Scientist: An arginine stands just past a cluster of aspartates, on a helix of the DUF6966 domain-containing protein from Mycobacterium sp. 852002-51163_SCH5372311. That helix and the loop before it form our site.

The target sequence is: MINAMQTDGTGRDRDVEVPPDLLSALNALIERLPAIDVGTGWTDGERWAARLTASRRRIARGDPYGVNDLLAAFGGMGSFSDLYLDDDLDGLRSRVAAIAYETARRLGIQA

The starting nanobody is: QVQLQESGGGLVQAGGSLRLSCAASGNVFSVNDYGWYRQAPGKEREFVAAISRRGNATYADSVKGRFTISRDNAKNTVYLQMNSLKPEDTAVYYCASLSYGYWGQGTQVTVSS

Predicted structure:
Amino acid sequence: MINAMQTDGTGRDRDVEVPPDLLSALNALIERLPAIDVGTGWTDGERWAARLTASRRRIARGDPYGVNDLLAAFGGMGSFSDLYLDDDLDGLRSRVAAIAYETARRLGIQA
Amino acid sequence: QVQLQESGGGLVQAGGSLRLSCAASGNVFSVNDYGWYRQAPGKEREFVAAISRRGNATYADSVKGRFTISRDNAKNTVYLQMNSLKPEDTAVYYCASLSYGYWGQGTQVTVSS
Repeated sequence: MINAMQTDGTGRDRDVEVPPDLLSALNALIERLPAIDVGTGWTDGERWAARLTASRRRIARGDPYGVNDLLAAFGGMGSFSDLYLDDDLDGLRSRVAAIAYETARRLGIQA
Repeated sequence: QVQLQESGGGLVQAGGSLRLSCAASGNVFSVNDYGWYRQAPGKEREFVAAISRRGNATYADSVKGRFTISRDNAKNTVYLQMNSLKPEDTAVYYCASLSYGYWGQGTQVTVSS
């Protein structure tokens, strides 16, 4: 993968440090998502929890684009943003997005 | 594309209140989530509050109970009501679209003791 315009040279990426609040909010969201499937016959909660877990794993291992991978879930038709969530989870989803966007801005990664 | 313009900043005494506005242009306001952030001199920009397209709000711990985020879809505007202001709330406040990463230019809030 070539990213000459977004690296700081020598193969070393920008500081991939993410706020502890991002990981805490993301973990809380992932843990609660499967419960939305109870009694519905659908697996949307489980599938989105898995998708967000993949992004969290990239972030945890220092992948320079892990936050961008997370943000990709929040755009477009049929995205995670379109999933109906109760008010509490809907707010938590917005909190995750908000912290992730600021993190991406700080790291110089455009969503 | 979304263009965001903040307003309502100013100088206020500690304990006072201000209401910030964020006017969004474009025809996609109602399908976007929005957030407020702030950056004090010499510090990193930090999250303050977010509001979903359905009106559900979340807040940073430091402002919970004192600040209220709201939105008016008819006016394409997001608000931040800031009560019980403290000197540590002094910062440039930014509005952002959370779905597309657009940022406003910022408005200065200065809280004097």

How do they meet?

Colleague: The nanobody's CDR2 faces the acidic end, around target Asp87 and Asp90, and reaches that arginine, Arg95. Its framework and CDR3 lie farther along the helix, near target Ala98 and Tyr101. Numbering is sequential along each chain. All structures and binding effects here are computed, and none has been tested experimentally.

Scientist: What does Arg54 to Ser do in the nanobody's CDR2?

Colleague: Predicted binding is greatly reduced. Arg54 lies against target Tyr84, hydrogen bonds to the Leu85 backbone and forms a salt bridge with Asp90, despite nearby Arg93. Serine has neither the reach nor the charge, and no reliable complex emerges.

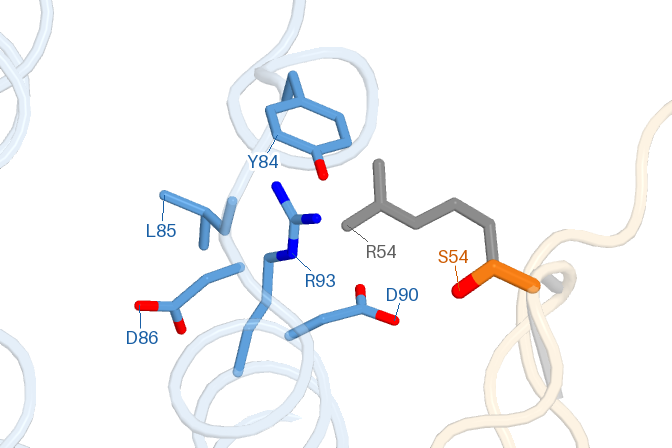
Arg54 to Ser overlaid on the earlier pose near Tyr84, Leu85 and Asp90, with the old side chain gray, the new one orange and target residues blue. These views use one predicted model apiece and draw its polar contacts as dashes; the text goes by what most predictions agree on, which may be fewer bonds.

Scientist: And Val31 to Ile in CDR1, together with Thr58 to Tyr in CDR2?

Colleague: The pair sharply reduces predicted binding. Val31 has no consistent contact with the target, while Thr58 rests on target Arg95. The variant's placement is uncertain, and this design cannot separate the two swaps.

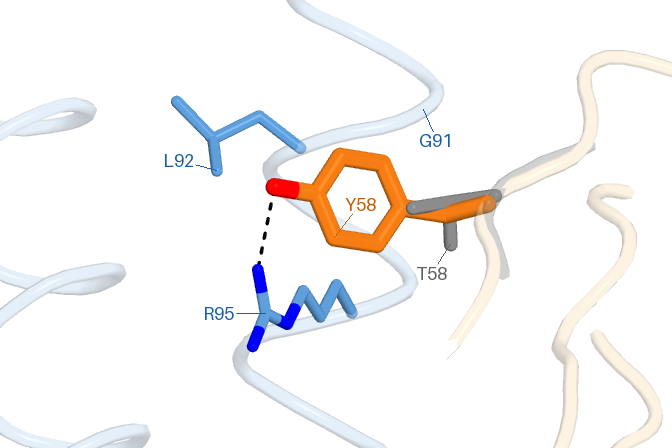
Thr58 to Tyr beside target Gly91, Leu92 and Arg95.

Scientist: What about Asp33 to Asn in CDR1?

Colleague: Again, predicted binding is much reduced. Asp33 hydrogen bonds to target Ser94, and with asparagine the nanobody finds no convincing position. The two are similar in size, so the charged carboxylate may be the better partner for that hydroxyl.

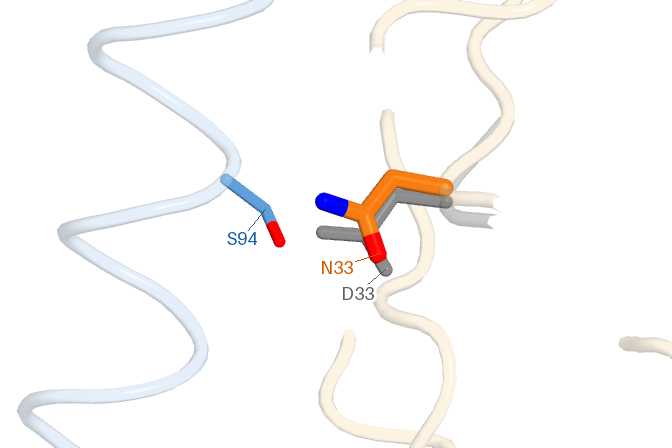
Asp33 to Asn overlaid on the earlier pose, with target Ser94.

Scientist: How does Ser52 to Tyr fare in CDR2?

Colleague: It reduces predicted binding severely. The small hydroxyl of Ser52 bonds to target Asp90. An aromatic ring probably cannot fit so close to the helix, though the variant's modeled complex is too uncertain to show that.

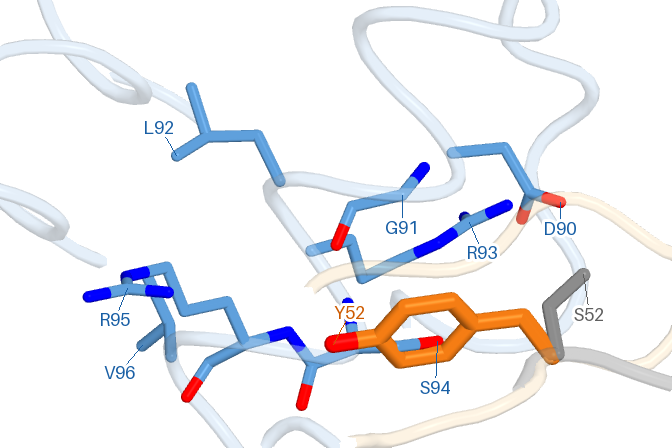
Ser52 to Tyr overlaid on the earlier pose, beside target Asp90 through Val96.

Scientist: And Tyr100 to Asn in CDR3?

Colleague: Predicted binding is improved, and this becomes the parent sequence, the one that further swaps build on. The nanobody's Tyr100 bonds to target Tyr101 through its backbone, whereas asparagine only grazes that residue. The ring seems dispensable, but the contacts don't explain the gain.

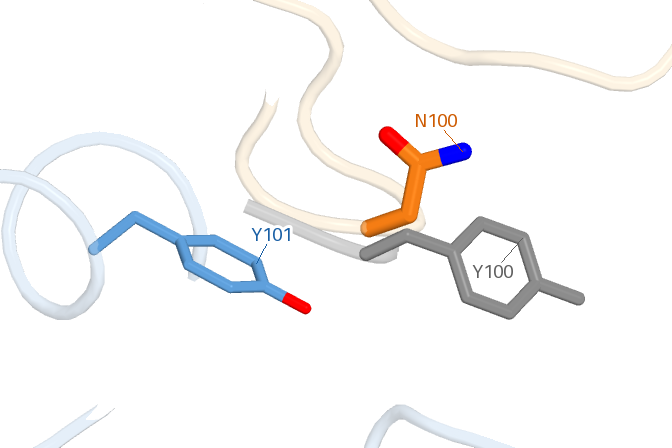
Tyr100 to Asn next to target Tyr101.

Scientist: With Asn100 in place, what does Arg54 to Ser do?

Colleague: Predicted binding is greatly reduced here too. In this parent, Arg54 bridges both target Asp87 and Asp90 and hydrogen bonds to Tyr84 and the Leu85 backbone. Serine again yields no dependable complex, suggesting that the arginine anchors this end.

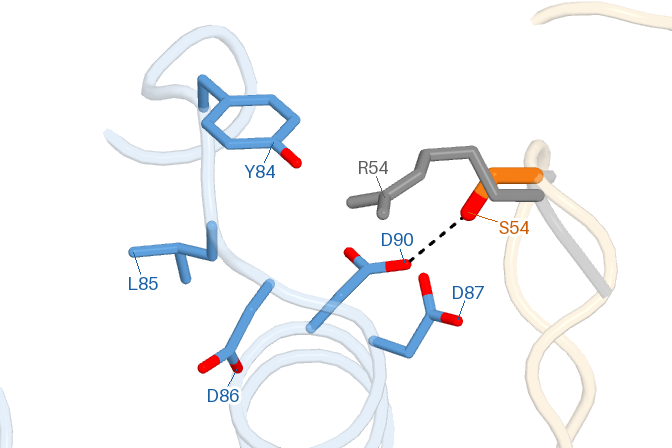
Arg54 to Ser near target Tyr84, Leu85, Asp87 and Asp90.

Scientist: What follows from Tyr59 to Thr in CDR2?

Colleague: That improves predicted binding, so Thr59 is kept. Both residues hydrogen bond to target Arg95 through their backbone, which needs no particular side chain. The reason for the improvement isn't visible in the contacts.

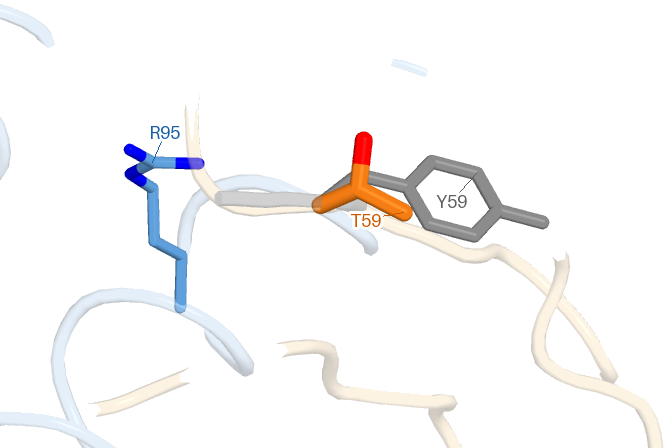
Tyr59 to Thr with target Arg95.

Scientist: And Arg53 to Lys, also in CDR2?

Colleague: Predicted binding is improved, and Lys53 joins the parent sequence. Arg53 pairs with target Asp82 in the starting model, but in this parent it merely brushes Ser81, as lysine does. The positive charge stays, and no new contact accounts for the benefit.

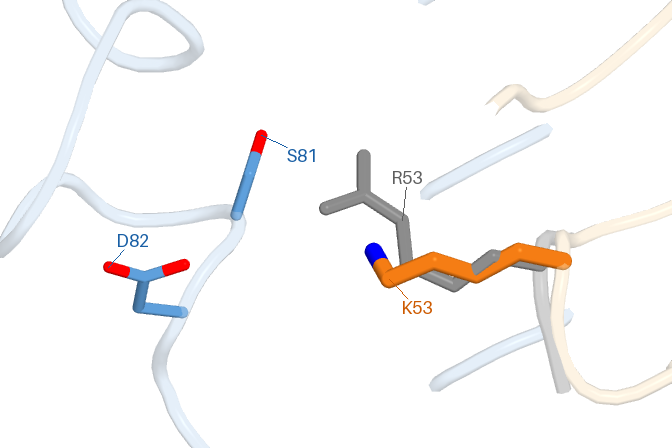
Arg53 to Lys near target Ser81 and Asp82.

Scientist: What happens with Ala50 to Ser in CDR2?

Colleague: The swap leaves predicted binding much reduced. Both residues sit against target Ser94. The nanobody's Ser99 gains a backbone bond to target Tyr101, but target Arg95 loses its hydrogen bond with Thr58 and its salt bridge with framework Asp61. Perhaps the added hydroxyl nudges the nanobody along the helix.

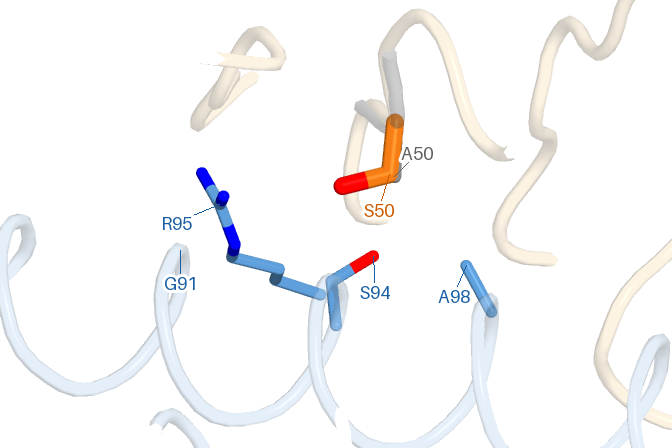
Ala50 to Ser among target Gly91, Ser94, Arg95 and Ala98.

Scientist: What about Thr58 to Tyr alone?

Colleague: Predicted binding is strongly reduced. Thr58 fits against target Gly91 and Arg95 and hydrogen bonds to the arginine, while tyrosine gives no trustworthy arrangement. The ring is probably too bulky, which could also explain the earlier result with Ile31.

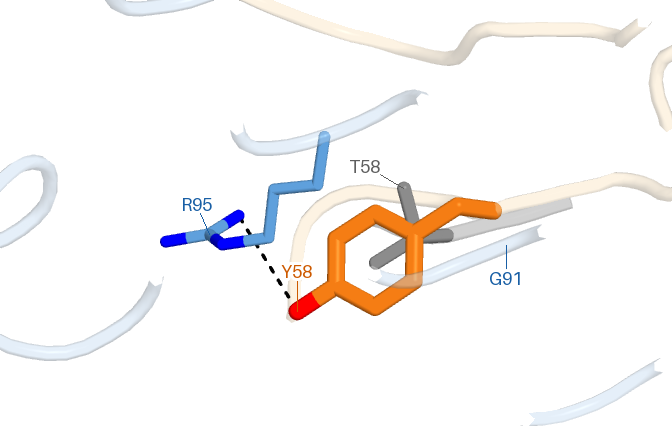
Thr58 to Tyr beside target Gly91 and Arg95.

Scientist: And Ile51 to Met in CDR2?

Colleague: It reduces predicted binding by a wide margin. Ile51 makes only glancing contact with target Ser94, and methionine makes none that persists. So small a difference hardly explains the result; isoleucine may instead support the shape of CDR2.

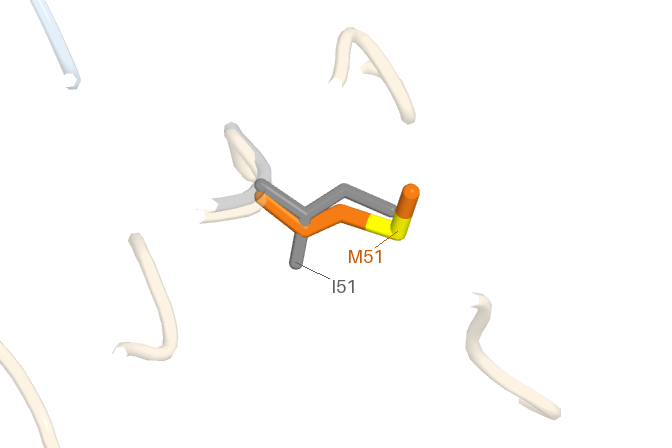
Ile51 to Met, with no target residue close enough to draw.

Scientist: How does Arg54 to Gln compare with the parent sequence?

Colleague: Predicted binding is greatly reduced. Glutamine still lies against target Tyr84 and Asp90, keeps the Leu85 backbone bond and even hydrogen bonds to Arg93, but both salt bridges disappear. Elsewhere, the nanobody's Lys53 and Ser99 gain hydrogen bonds, while Thr58 loses its bond and Glu44 and Phe47 lose some packing. Taken with serine, this suggests that position 54 needs positive charge as well as reach.

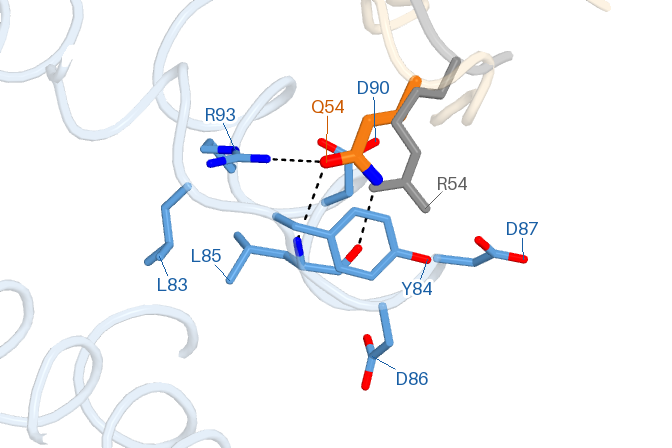
Arg54 to Gln among target Tyr84, Leu85, Asp87, Asp90 and Arg93.

Scientist: What does Leu98 to Ile do in the nanobody's CDR3?

Colleague: It improves predicted binding and is carried forward. Leucine rests on target Ala98, and isoleucine covers Ala97 as well. Those alanines offer a low, nonpolar surface, which a side chain branching near its backbone may fit more closely.

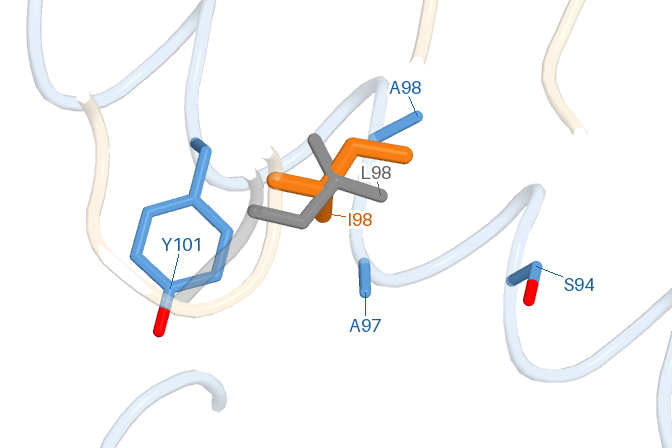
Leu98 to Ile facing target Ala97, Ala98 and Tyr101.

Scientist: And Ser52 to Asn combined with Ile98 to Val?

Colleague: Together they reduce predicted binding heavily. In the parent, Ser52 bonds to target Asp90 and Ile98 covers the two alanines; the variant has no well-defined placement. Asparagine might crowd the helix, or valine might cover too little, but neither swap is isolated.

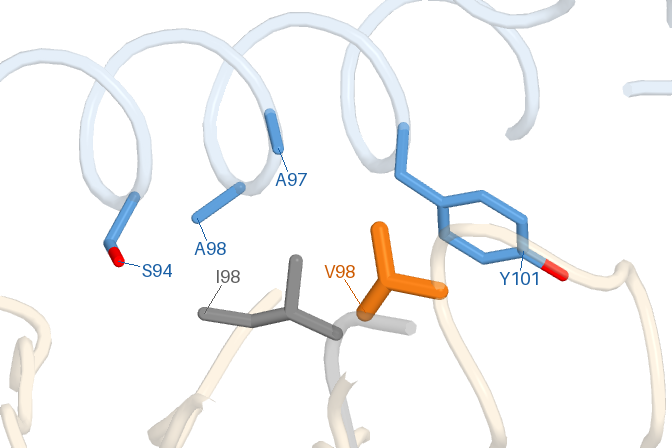
Ile98 to Val near target Ala97, Ala98 and Tyr101.

Scientist: What about Ile98 to Thr?

Colleague: Predicted binding is essentially unchanged, and the parent keeps isoleucine. Threonine gives up target Ala97 but touches Ala98 and Tyr101, bonding to the tyrosine through its backbone. The nanobody's Asp33 loses its bond to target Ser94, so gains and losses may balance. Threonine branches as isoleucine does, hinting that shape matters more here than a wholly nonpolar side chain.

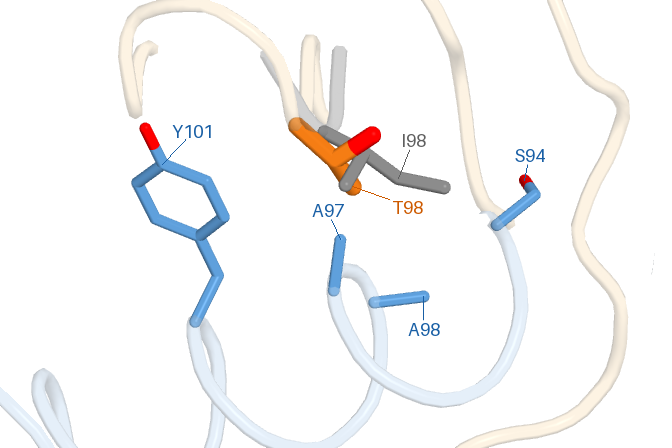
Ile98 to Thr near target Ser94, Ala97, Ala98 and Tyr101.

Scientist: And Asn56 to His in CDR2?

Colleague: Predicted binding is markedly reduced. Histidine keeps asparagine's hydrogen bonds to target Asp87 and Asp90 and adds packing on Asp90. However, the nanobody's Arg54 loses its salt bridge to Asp87, so the larger ring may disturb that neighbor.

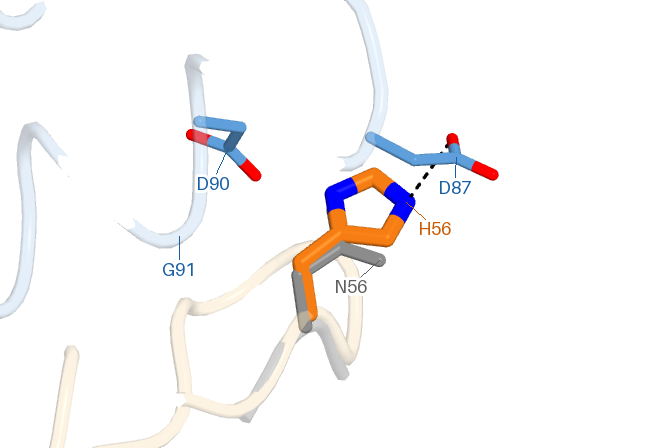
Asn56 to His beside target Asp87, Asp90 and Gly91.

Scientist: What comes of Asp33 to Arg?

Colleague: It greatly reduces predicted binding. A long, positive side chain replaces the short, acidic partner of target Ser94, and no credible complex results. Since asparagine also fares poorly, losing the carboxylate is a plausible shared cause.

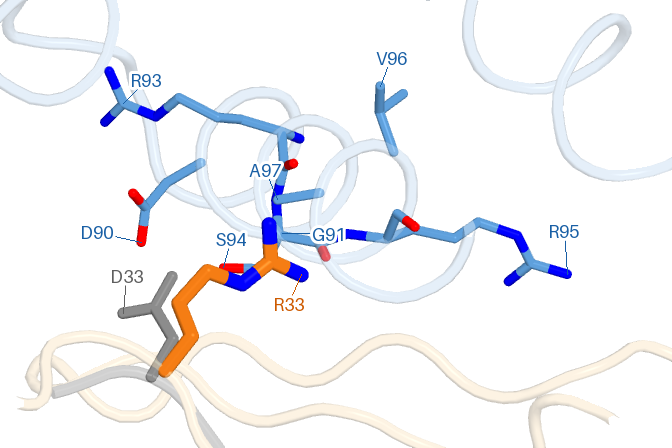
Asp33 to Arg overlaid on the earlier pose, beside target Arg93, Ser94 and Arg95.

Scientist: And Thr58 to Asp together with Thr59 to Tyr?

Colleague: Predicted binding is improved, and both enter the parent sequence. Where Thr58 hydrogen bonds to target Arg95, aspartate forms a salt bridge and also nestles against Gly91 and Leu92. Position 59 regains its original tyrosine and keeps its backbone bond to Arg95. The nanobody's Asn56 gains packing on target Asp90, though its Lys64 now sits near the similarly charged Arg95. The salt bridge is a likely contributor, but neither swap is tested alone in this parent.

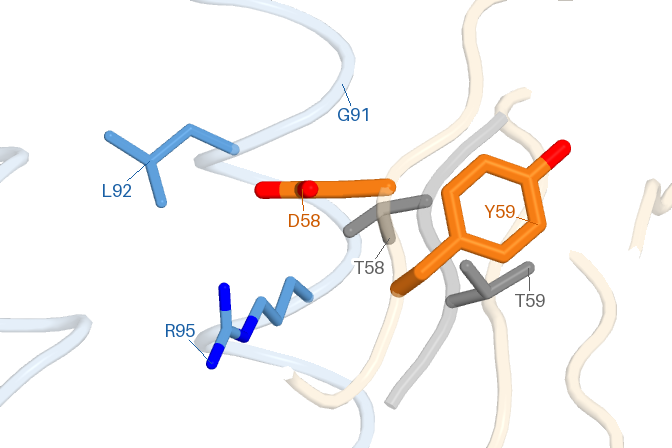
Thr58 to Asp and Thr59 to Tyr with target Gly91, Leu92 and Arg95.

Scientist: Which design comes out best overall?

Colleague: That one. It differs from the start by Arg53 to Lys, Thr58 to Asp, Leu98 to Ile and Tyr100 to Asn. Its predicted binding is greatly improved over the starting nanobody's, and its interface is modeled with confidence.

Its sequence is: QVQLQESGGGLVQAGGSLRLSCAASGNVFSVNDYGWYRQAPGKEREFVAAISKRGNADYADSVKGRFTISRDNAKNTVYLQMNSLKPEDTAVYYCASISNGYWGQGTQVTVSS

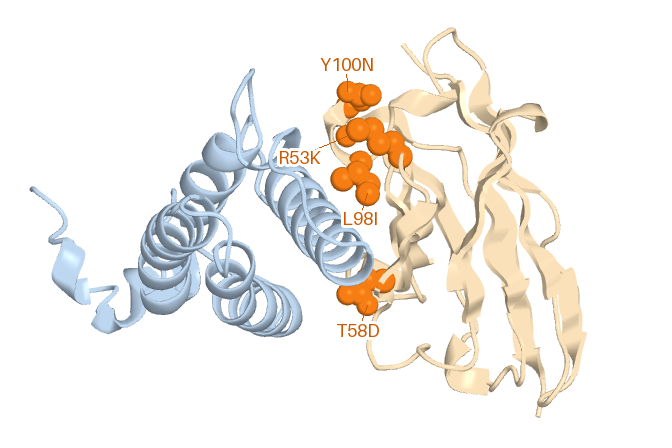
The whole final complex, with the target pale blue, the nanobody pale orange and side chains that differ from the start as orange spheres.

Scientist: So what does this target want from a binder?

Colleague: The predictions favor matched charges and compact side chains along the helix. At the acidic end, they favor Arg54 reaching target Asp87 and Asp90, with small hydrogen bond donors, Ser52 and Asn56, beside it. Midway, they favor Asp33 and little Ala50 facing target Ser94, with Ile51 retained. Target Arg95 takes acidic partners, Asp58 and Asp61, plus a backbone bond from position 59.

Farther along, the nanobody's position 98 suits isoleucine or threonine against target Ala98 and Tyr101. Framework Tyr37, Phe47 and Trp103 cover the helix there too, although no swap tests them. The models argue against removing the charge at 54 or the carboxylate at 33, adding a hydroxyl at 50, and placing rings at 52, 56 or 58.